# Fitting a Nanobody to a Bacterial Clan AA Aspartic Protease

One isoleucine on a strand of this bacterial clan AA aspartic protease offers a binder both a hydrophobic side chain to cover and a backbone to hydrogen-bond with. The starting nanobody meets it with framework and CDR3 residues, while CDR2 reaches across neighbouring strands and loops.

Target sequence: MMMGSVNSRREAIIQFVVLGENHQRQAIKAVIDTGYTGFLTLPSAIITKLGLTWYMQEEGILGDGSLCMFNVFEATVIWDGQIKSIEINESETDPLVGMGLLDGYELNIQGFAGGLVTIKPLS

Starting nanobody: EVQLVESGGGLVQPGRSLTLSCAASGFDSSNKPMGWYRQAPGKQRELVAAIVKRGTYYADSVKGRFTISRDNAKNSIYLQMNSLRPEDTALYYCAARLRINDNRQYWGQGTQVTVSS

In silico complex, binder last:
């Protein structure tokens, strides 16, 4: 079971470790975004610092409806006490956790500042 | 068929060392995320050490005492356990992730390590 909290901006925040090259690792605070179907977004600075491997380039749609290409990287994270290999979408926003990492989990959010966030395995 | 087979467990006195081995078959383990987990009686299984493409991770309880390594020629990973303590007593499992984005983790059957006077 993972635990986090709702911040003063009404974002559900969870923290976990991303493993990098040369024994590097970083604790990442990410906003849970159930509208994001991927796994995790990270800004370029963190991707570069951790030396994450480029995986592919993917087509996406911006908020104005235009098409763009964005970079996808590969990383291993420690999620609920287990290593997982996932895609990392490069994005300059705050890190987002998507439904890809929540697959097989129950998410509970107490919807107020300081409210508890829990992520619990369904089986 | 994917298999992970652990070996090297046993009964040892506190302060001694053991080396665990995990032989992989049915897939090429090179560059795959792999790790050692342990489960003591009545406790949840915990990640002890992991090896990824170009890095390693250790639980705080074992840092400086345990070392994970990989031998690609033997399709194997190892756990060197030094300065063993009674609290290291557990069933040790090897595990691997074969595909990106896949929730499936492959497990061995485990090898028992017992640290006792």
């Amino acid at each position: 079971m993972m635990m986090g909290s709702v911040n003063s901006r009404r974002e559900a925040i969870i923290q976990f470790v991303v493993l990098g090259e040369n024994h590097q690792r970083q604790a990442i605070k990410a906003v849970i975004d159930t509208g994001y179907t991927g796994f995790l977004t990270l800004p370029s600075a963190i991707i570069t610092k951790l030396g994450l491997t480029w995986y592919m380039q993917e087509e996406g749609i911006l908020g104005d409806g235009s098409l763009c290409m964005f970079n996808v990287f590969e990383a291993t994270v420690i999620w609920d006490g287990q290593i997982k290999s996932i895609e990392i979408n490069e994005s300059e926003t705050d890190p987002l956790v998507g439904m890809g990492l929540l697959d097989g989990y129950e998410l509970n959010i107490q919807g107020f500042a300081g409210g508890l966030v829990t992520i619990k395995p369904l089986s | 068929e994917v298999q992970l087979v652990e070996s090297g467990g046993g009964l040892v006195q506190p302060g001694r060392s053991l080396t665990l081995s995990c032989a992989a078959s049915g897939f090429d383990s090179s560059n795959k995320p792999m790790g050692w987990y342990r489960q003591a009686p009545g406790k949840q299984r915990e990640l002890v050490a992991a090896i990824v493409k170009r890095g390693t991770y250790y639980a705080d309880s074992v840092k400086g005492r345990f070392t994970i390594s990989r031998d690609n020629a033997k399709n194997s990973i190892y756990l060197q356990m030094n300065s063993l303590r009674p609290e290291d007593t557990a069933l040790y499992y090897c595990a691997a992730r074969l595909r990106i984005n896949d929730n499936r983790q492959y497990w061995g059957q485990g090898t028992q390590v017992t640290v006792s006077s």

All structures and effects on binding described here are predicted by computation, and none is measured. Residues are numbered sequentially along each chain, not by an antibody scheme. Each design is made from, and compared with, the parent sequence, meaning the best one so far.

## CDR2 and the target surface around His23

R54D+T56L leaves predicted binding about the same. The binder gives up the salt bridge from Arg54 to target Glu21, but Asp54 forms backbone hydrogen bonds with target His23. Leu56 still rests against that histidine, without threonine's hydrogen bonds, and binder Lys53 gains a hydrogen bond to target Thr53. Gains and losses appear to cancel, and the parent sequence is kept.

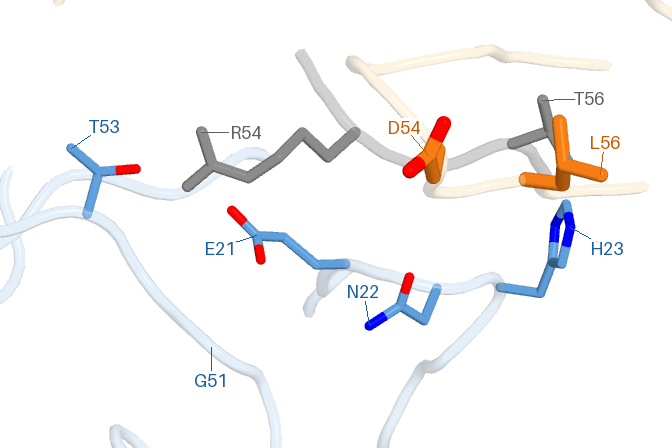
R54D+T56L, with old side chains in gray, new ones in orange, and target residues including Glu21, His23 and Thr53 in blue. Dashes in these pictures mark polar contacts in a single prediction; a bond that most other predictions lack is treated as absent in the text.

Y57F+R99N has a strongly negative predicted effect. Binder Tyr57 lies against target Leu19, Arg25 and Ile78, and the phenylalanine in this design loses Ile78. Binder position 99 only grazes target Ser85 either way. The lost hydrophobic contact may matter, but the two mutations cannot be separated here.

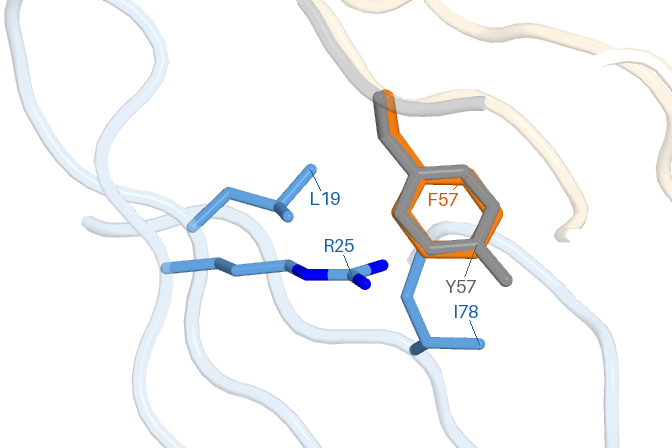
Y57F beside target Leu19, Arg25 and Ile78.

With R54H+Y57Q, the nanobody is expected to be a weaker binder. It docks differently, with His54 hydrogen-bonded to target Glu58 and Gln57 against target Ile61. Losing the aromatic ring, the salt bridge to target Glu21, or both may unsettle the original arrangement.

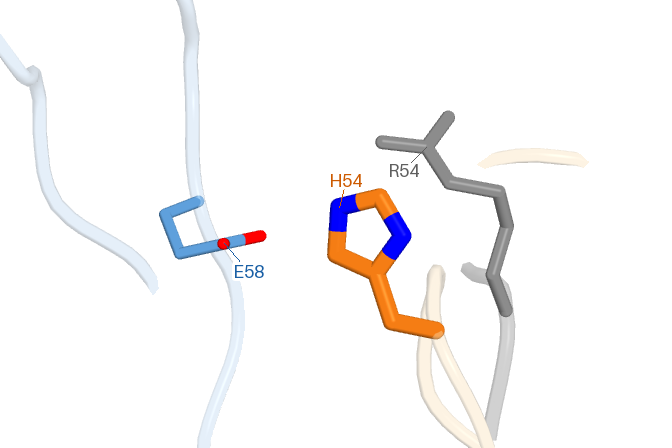
R54H near target Glu58, with the old binder superimposed on the new pose.

## CDR3 and the strand carrying target Ile83

For D102G+N103D, the predicted effect is strongly negative, and no reliable complex emerges. In the parent sequence, binder Asn103 hydrogen-bonds to target Lys84 and Asp103, while binder Asp102 scarcely meets target Ser85. Glycine may make the loop too flexible, although this pair does not isolate its effect.

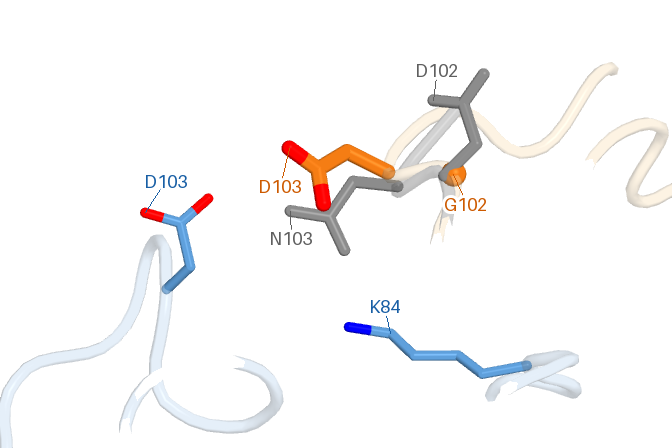
D102G+N103D in the binder, with target Lys84 and Asp103.

R97V+Q105M is expected to give a stronger binder. Binder Arg97 hydrogen-bonds to target Gln82 and the Ile83 backbone, whereas valine keeps only the packing against Ile83. Met105 also settles on that isoleucine, which glutamine hardly reaches. Nonpolar neighbours plausibly suit it better, though neither mutation can take sole credit. Among other shifts, binder Pro33 and Val52 gain contacts with target Thr76 and Leu19, respectively. This design becomes the parent sequence.

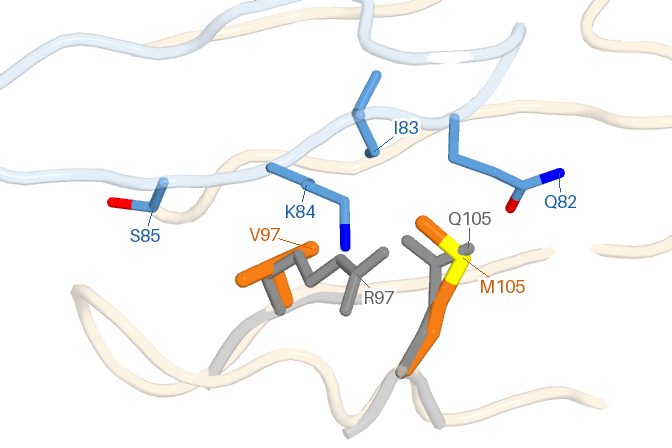
R97V+Q105M along target Gln82, Ile83, Lys84 and Ser85.

K53F+N101Y has a large negative predicted effect, and the nanobody can no longer be placed with confidence. In the parent sequence, Lys53 contacts target Glu21, while Asn101 fits against target Phe39 and hydrogen-bonds with target Ser85 and Glu87. A bulky tyrosine may disrupt that network, but binder Phe53 could also contribute.

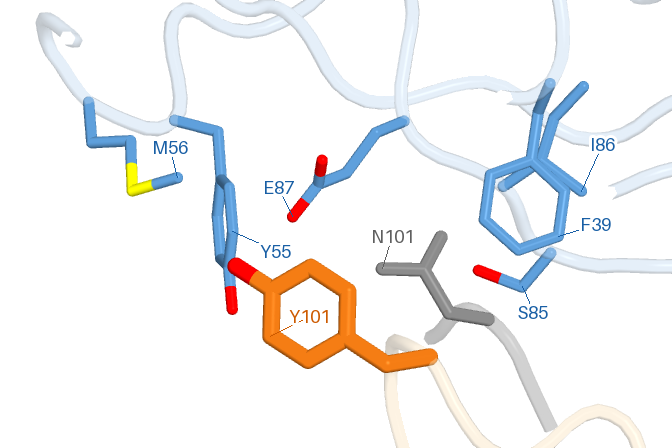
N101Y laid onto the parent pose, near target Phe39, Ser85 and Glu87.

The I100N+D102G design is expected to be a much weaker binder, and its position on the target is likewise uncertain. Binder Ile100 ordinarily nestles among target Tyr55, Glu74, Ile86 and Glu87, where polar asparagine probably fits poorly. However, both designs containing D102G fare badly, so the glycine is also a suspect.

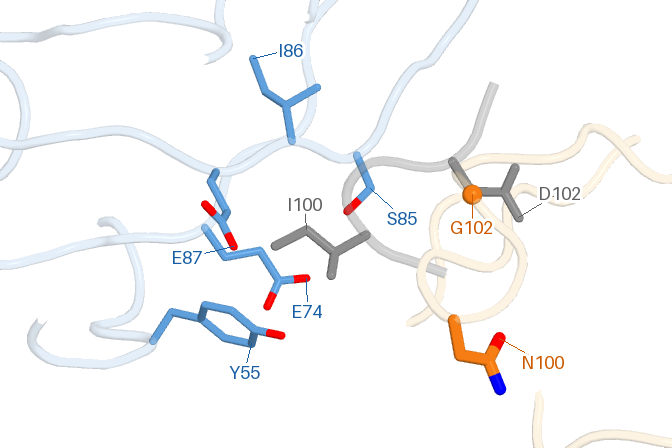
I100N+D102G laid onto the parent pose, near target Tyr55, Glu74, Ile86 and Glu87.

## CDR2 and the surface around target Leu19

The predicted effect of G55A is positive. Glycine lightly touches target Gly20 and His23, and alanine extends this faint contact to Leu19 and Gln24. Elsewhere, binder Tyr37 and Ala50 gain packing against target Ile83, and binder Lys63 is no longer close to the like charge of target Arg25. The methyl group may act by steadying the loop and adjusting how the nanobody sits. G55A joins R97V+Q105M in the parent sequence.

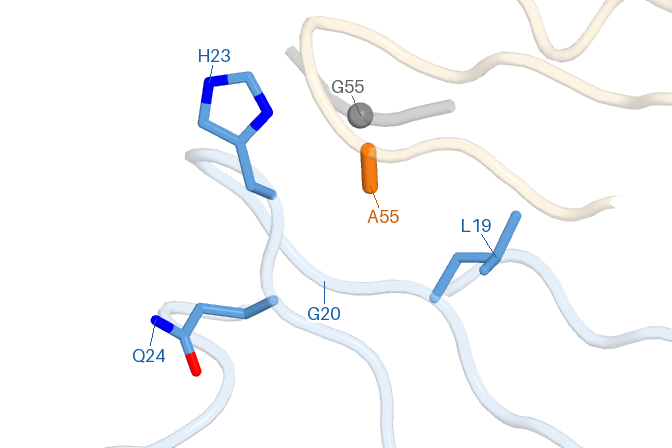
G55A beside target Leu19, Gly20, His23 and Gln24.

V52T is expected to make a weaker binder. Threonine resembles valine in shape and keeps its contacts with target Leu19 and Thr76, but binder Lys53 loses its salt bridge to target Glu21 and its hydrogen bond to target Thr53. Placing a hydroxyl against leucine may also carry a desolvation cost.

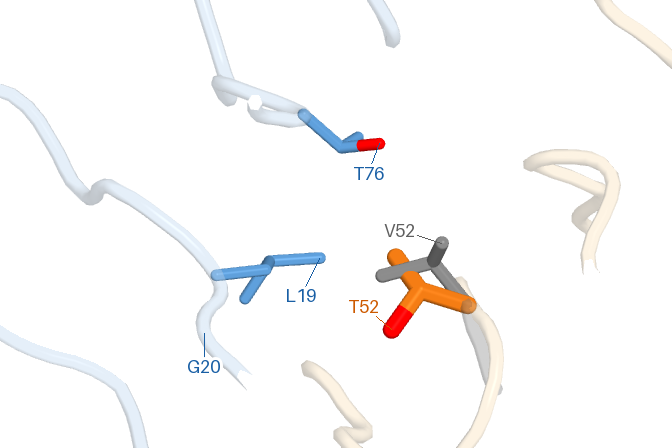
V52T with target Leu19, Gly20 and Thr76.

A55Q+N103D has a negative predicted effect. Gln55 packs against target Leu19, His23 and Gln24 and hydrogen-bonds to the Gln24 backbone, while binder Val52 loses its hold on that leucine. Binder Asp103 replaces a hydrogen bond to target Lys84 with a salt bridge, but lies near the target's own Asp103. Crowding by glutamine or charge repulsion may outweigh the added contacts.

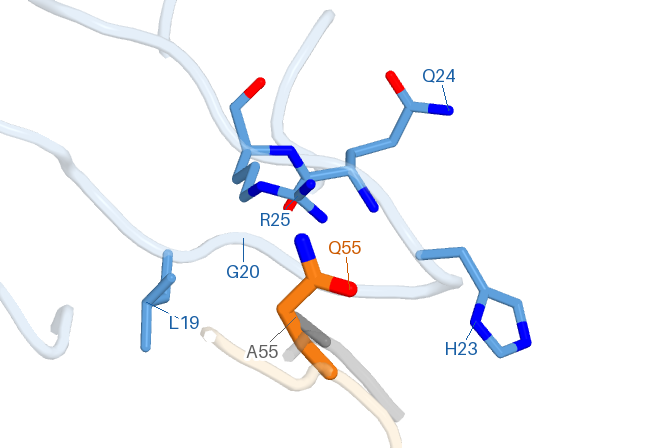
A55Q among target Leu19, Gly20, His23, Gln24 and Arg25.

With A50M, a much weaker binder is expected. Alanine touches only target Ile83, whereas methionine also reaches Leu19, Thr76 and Ile78, and binder Leu47 loses target Gly81. The extra contacts do not explain the result, though the longer side chain may be too large for the space.

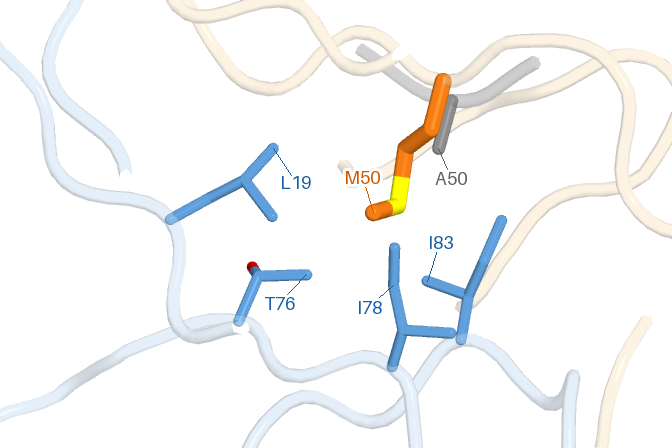
A50M facing target Leu19, Thr76, Ile78 and Ile83.

## The hydrophobic patches and their polar edges

A55S+I100L is predicted to be roughly neutral. Ser55 adds hydrogen bonds to the backbone of target Gly20 and His23. Leu100 keeps target Tyr55, Ile86 and Glu87, exchanging Glu74 for Ser85. These conservative mutations seem tolerated together, but they are not carried forward.

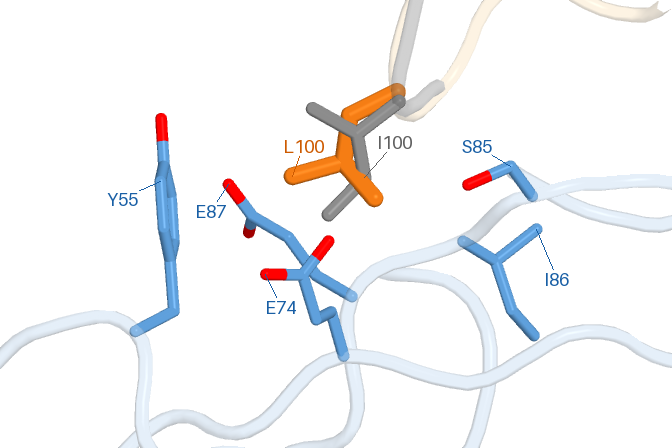
I100L with target Tyr55, Glu74, Ser85, Ile86 and Glu87.

Y57F+N103D makes little difference to predicted binding. Phe57 retains tyrosine's contacts with target Val17, Leu19 and Ile78, suggesting that the hydroxyl is dispensable when the ring stays seated. Binder Asp103 again combines attraction to target Lys84 with repulsion from target Asp103. The parent sequence stands, and suspicion in the earlier pairs shifts toward R99N, D102G and A55Q, although the sequence contexts differ.

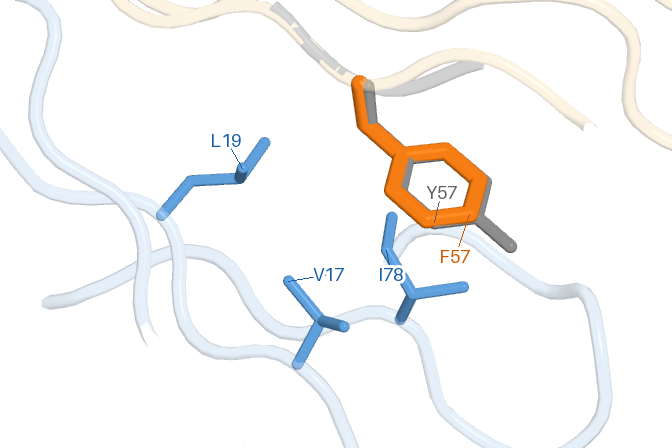
Y57F against target Val17, Leu19 and Ile78.

For T56R, the predicted effect is negative. Threonine only brushes target Leu19 and Arg25, while the new arginine hydrogen-bonds to Arg25 through its own backbone. These contacts offer no clear explanation.

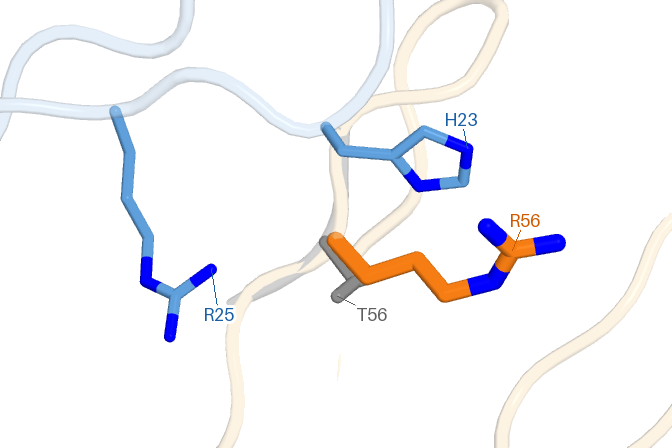
T56R near target His23 and Arg25.

Y57R is expected to produce a far weaker binder. The nanobody adopts another pose, with Arg57 against target Ile61 instead of Val17, Leu19 and Ile78. A flexible, charged side chain appears to be a poor substitute for a ring on this hydrophobic patch.

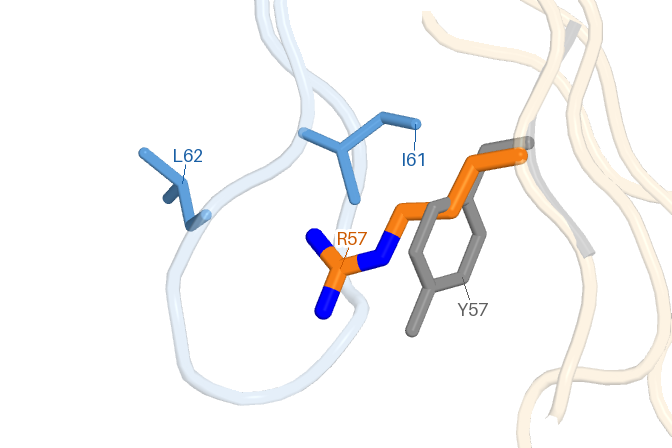
Y57R near target Ile61 and Leu62, with the old binder superimposed on the new pose.

R99K leaves predicted binding essentially unchanged. Lysine preserves the positive charge and, like arginine, makes only glancing contact with target Ser85. The parent sequence is retained.

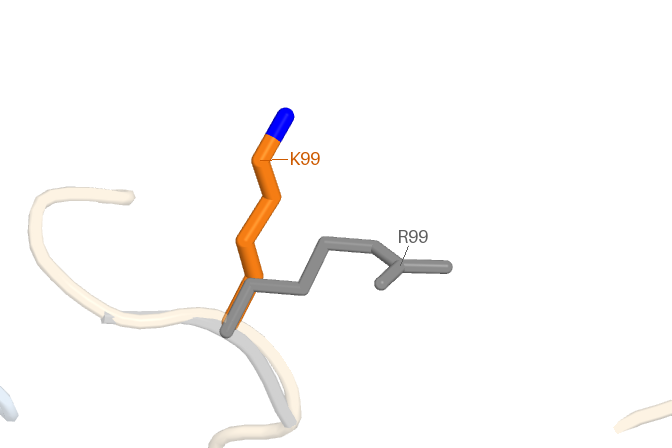
R99K, with no target residue close enough to be drawn.

## The interface as a whole

The best design carries G55A+R97V+Q105M. Its interface is modelled with confidence, and it is expected to be a much stronger binder than the starting nanobody.

Final sequence: EVQLVESGGGLVQPGRSLTLSCAASGFDSSNKPMGWYRQAPGKQRELVAAIVKRATYYADSVKGRFTISRDNAKNSIYLQMNSLRPEDTALYYCAAVLRINDNRMYWGQGTQVTVSS

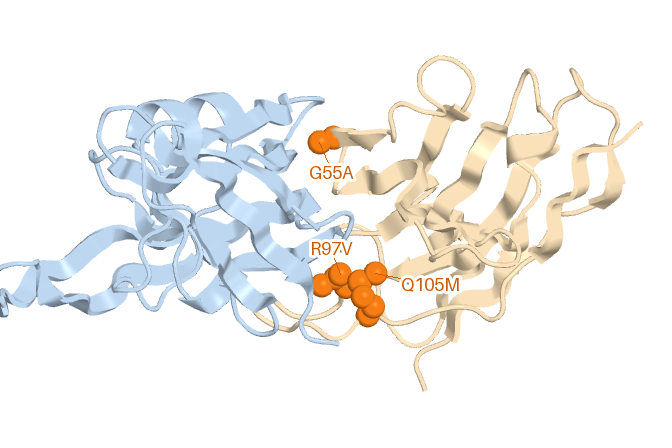
The final complex, with the target in pale blue, the binder in pale orange, and the side chains from G55A+R97V+Q105M as orange spheres.

The predictions favor a binder that covers the target's hydrophobic strand residues without crowding them. Target Ile83 is surrounded by binder Tyr37, Leu47, Ala50 and Val97, and the nonpolar pair Val97 and Met105 is preferred to arginine and glutamine. The patch of target Val17, Leu19 and Ile78 calls for an aromatic ring at binder position 57, supported by nonpolar Val52 and small residues at 50 and 55.

In CDR3, the favored designs keep a branched hydrophobic residue at 100, Asn101 hydrogen-bonded to the target strand, and Asp102, although the evidence comes from paired mutations. Either asparagine or aspartate at binder position 103 can partner target Lys84. The predictions argue against bulk at binder position 50 and probably 55, a hydroxyl at 52, arginine at 56, loss of the ring at 57 and, less certainly, glycine at 102.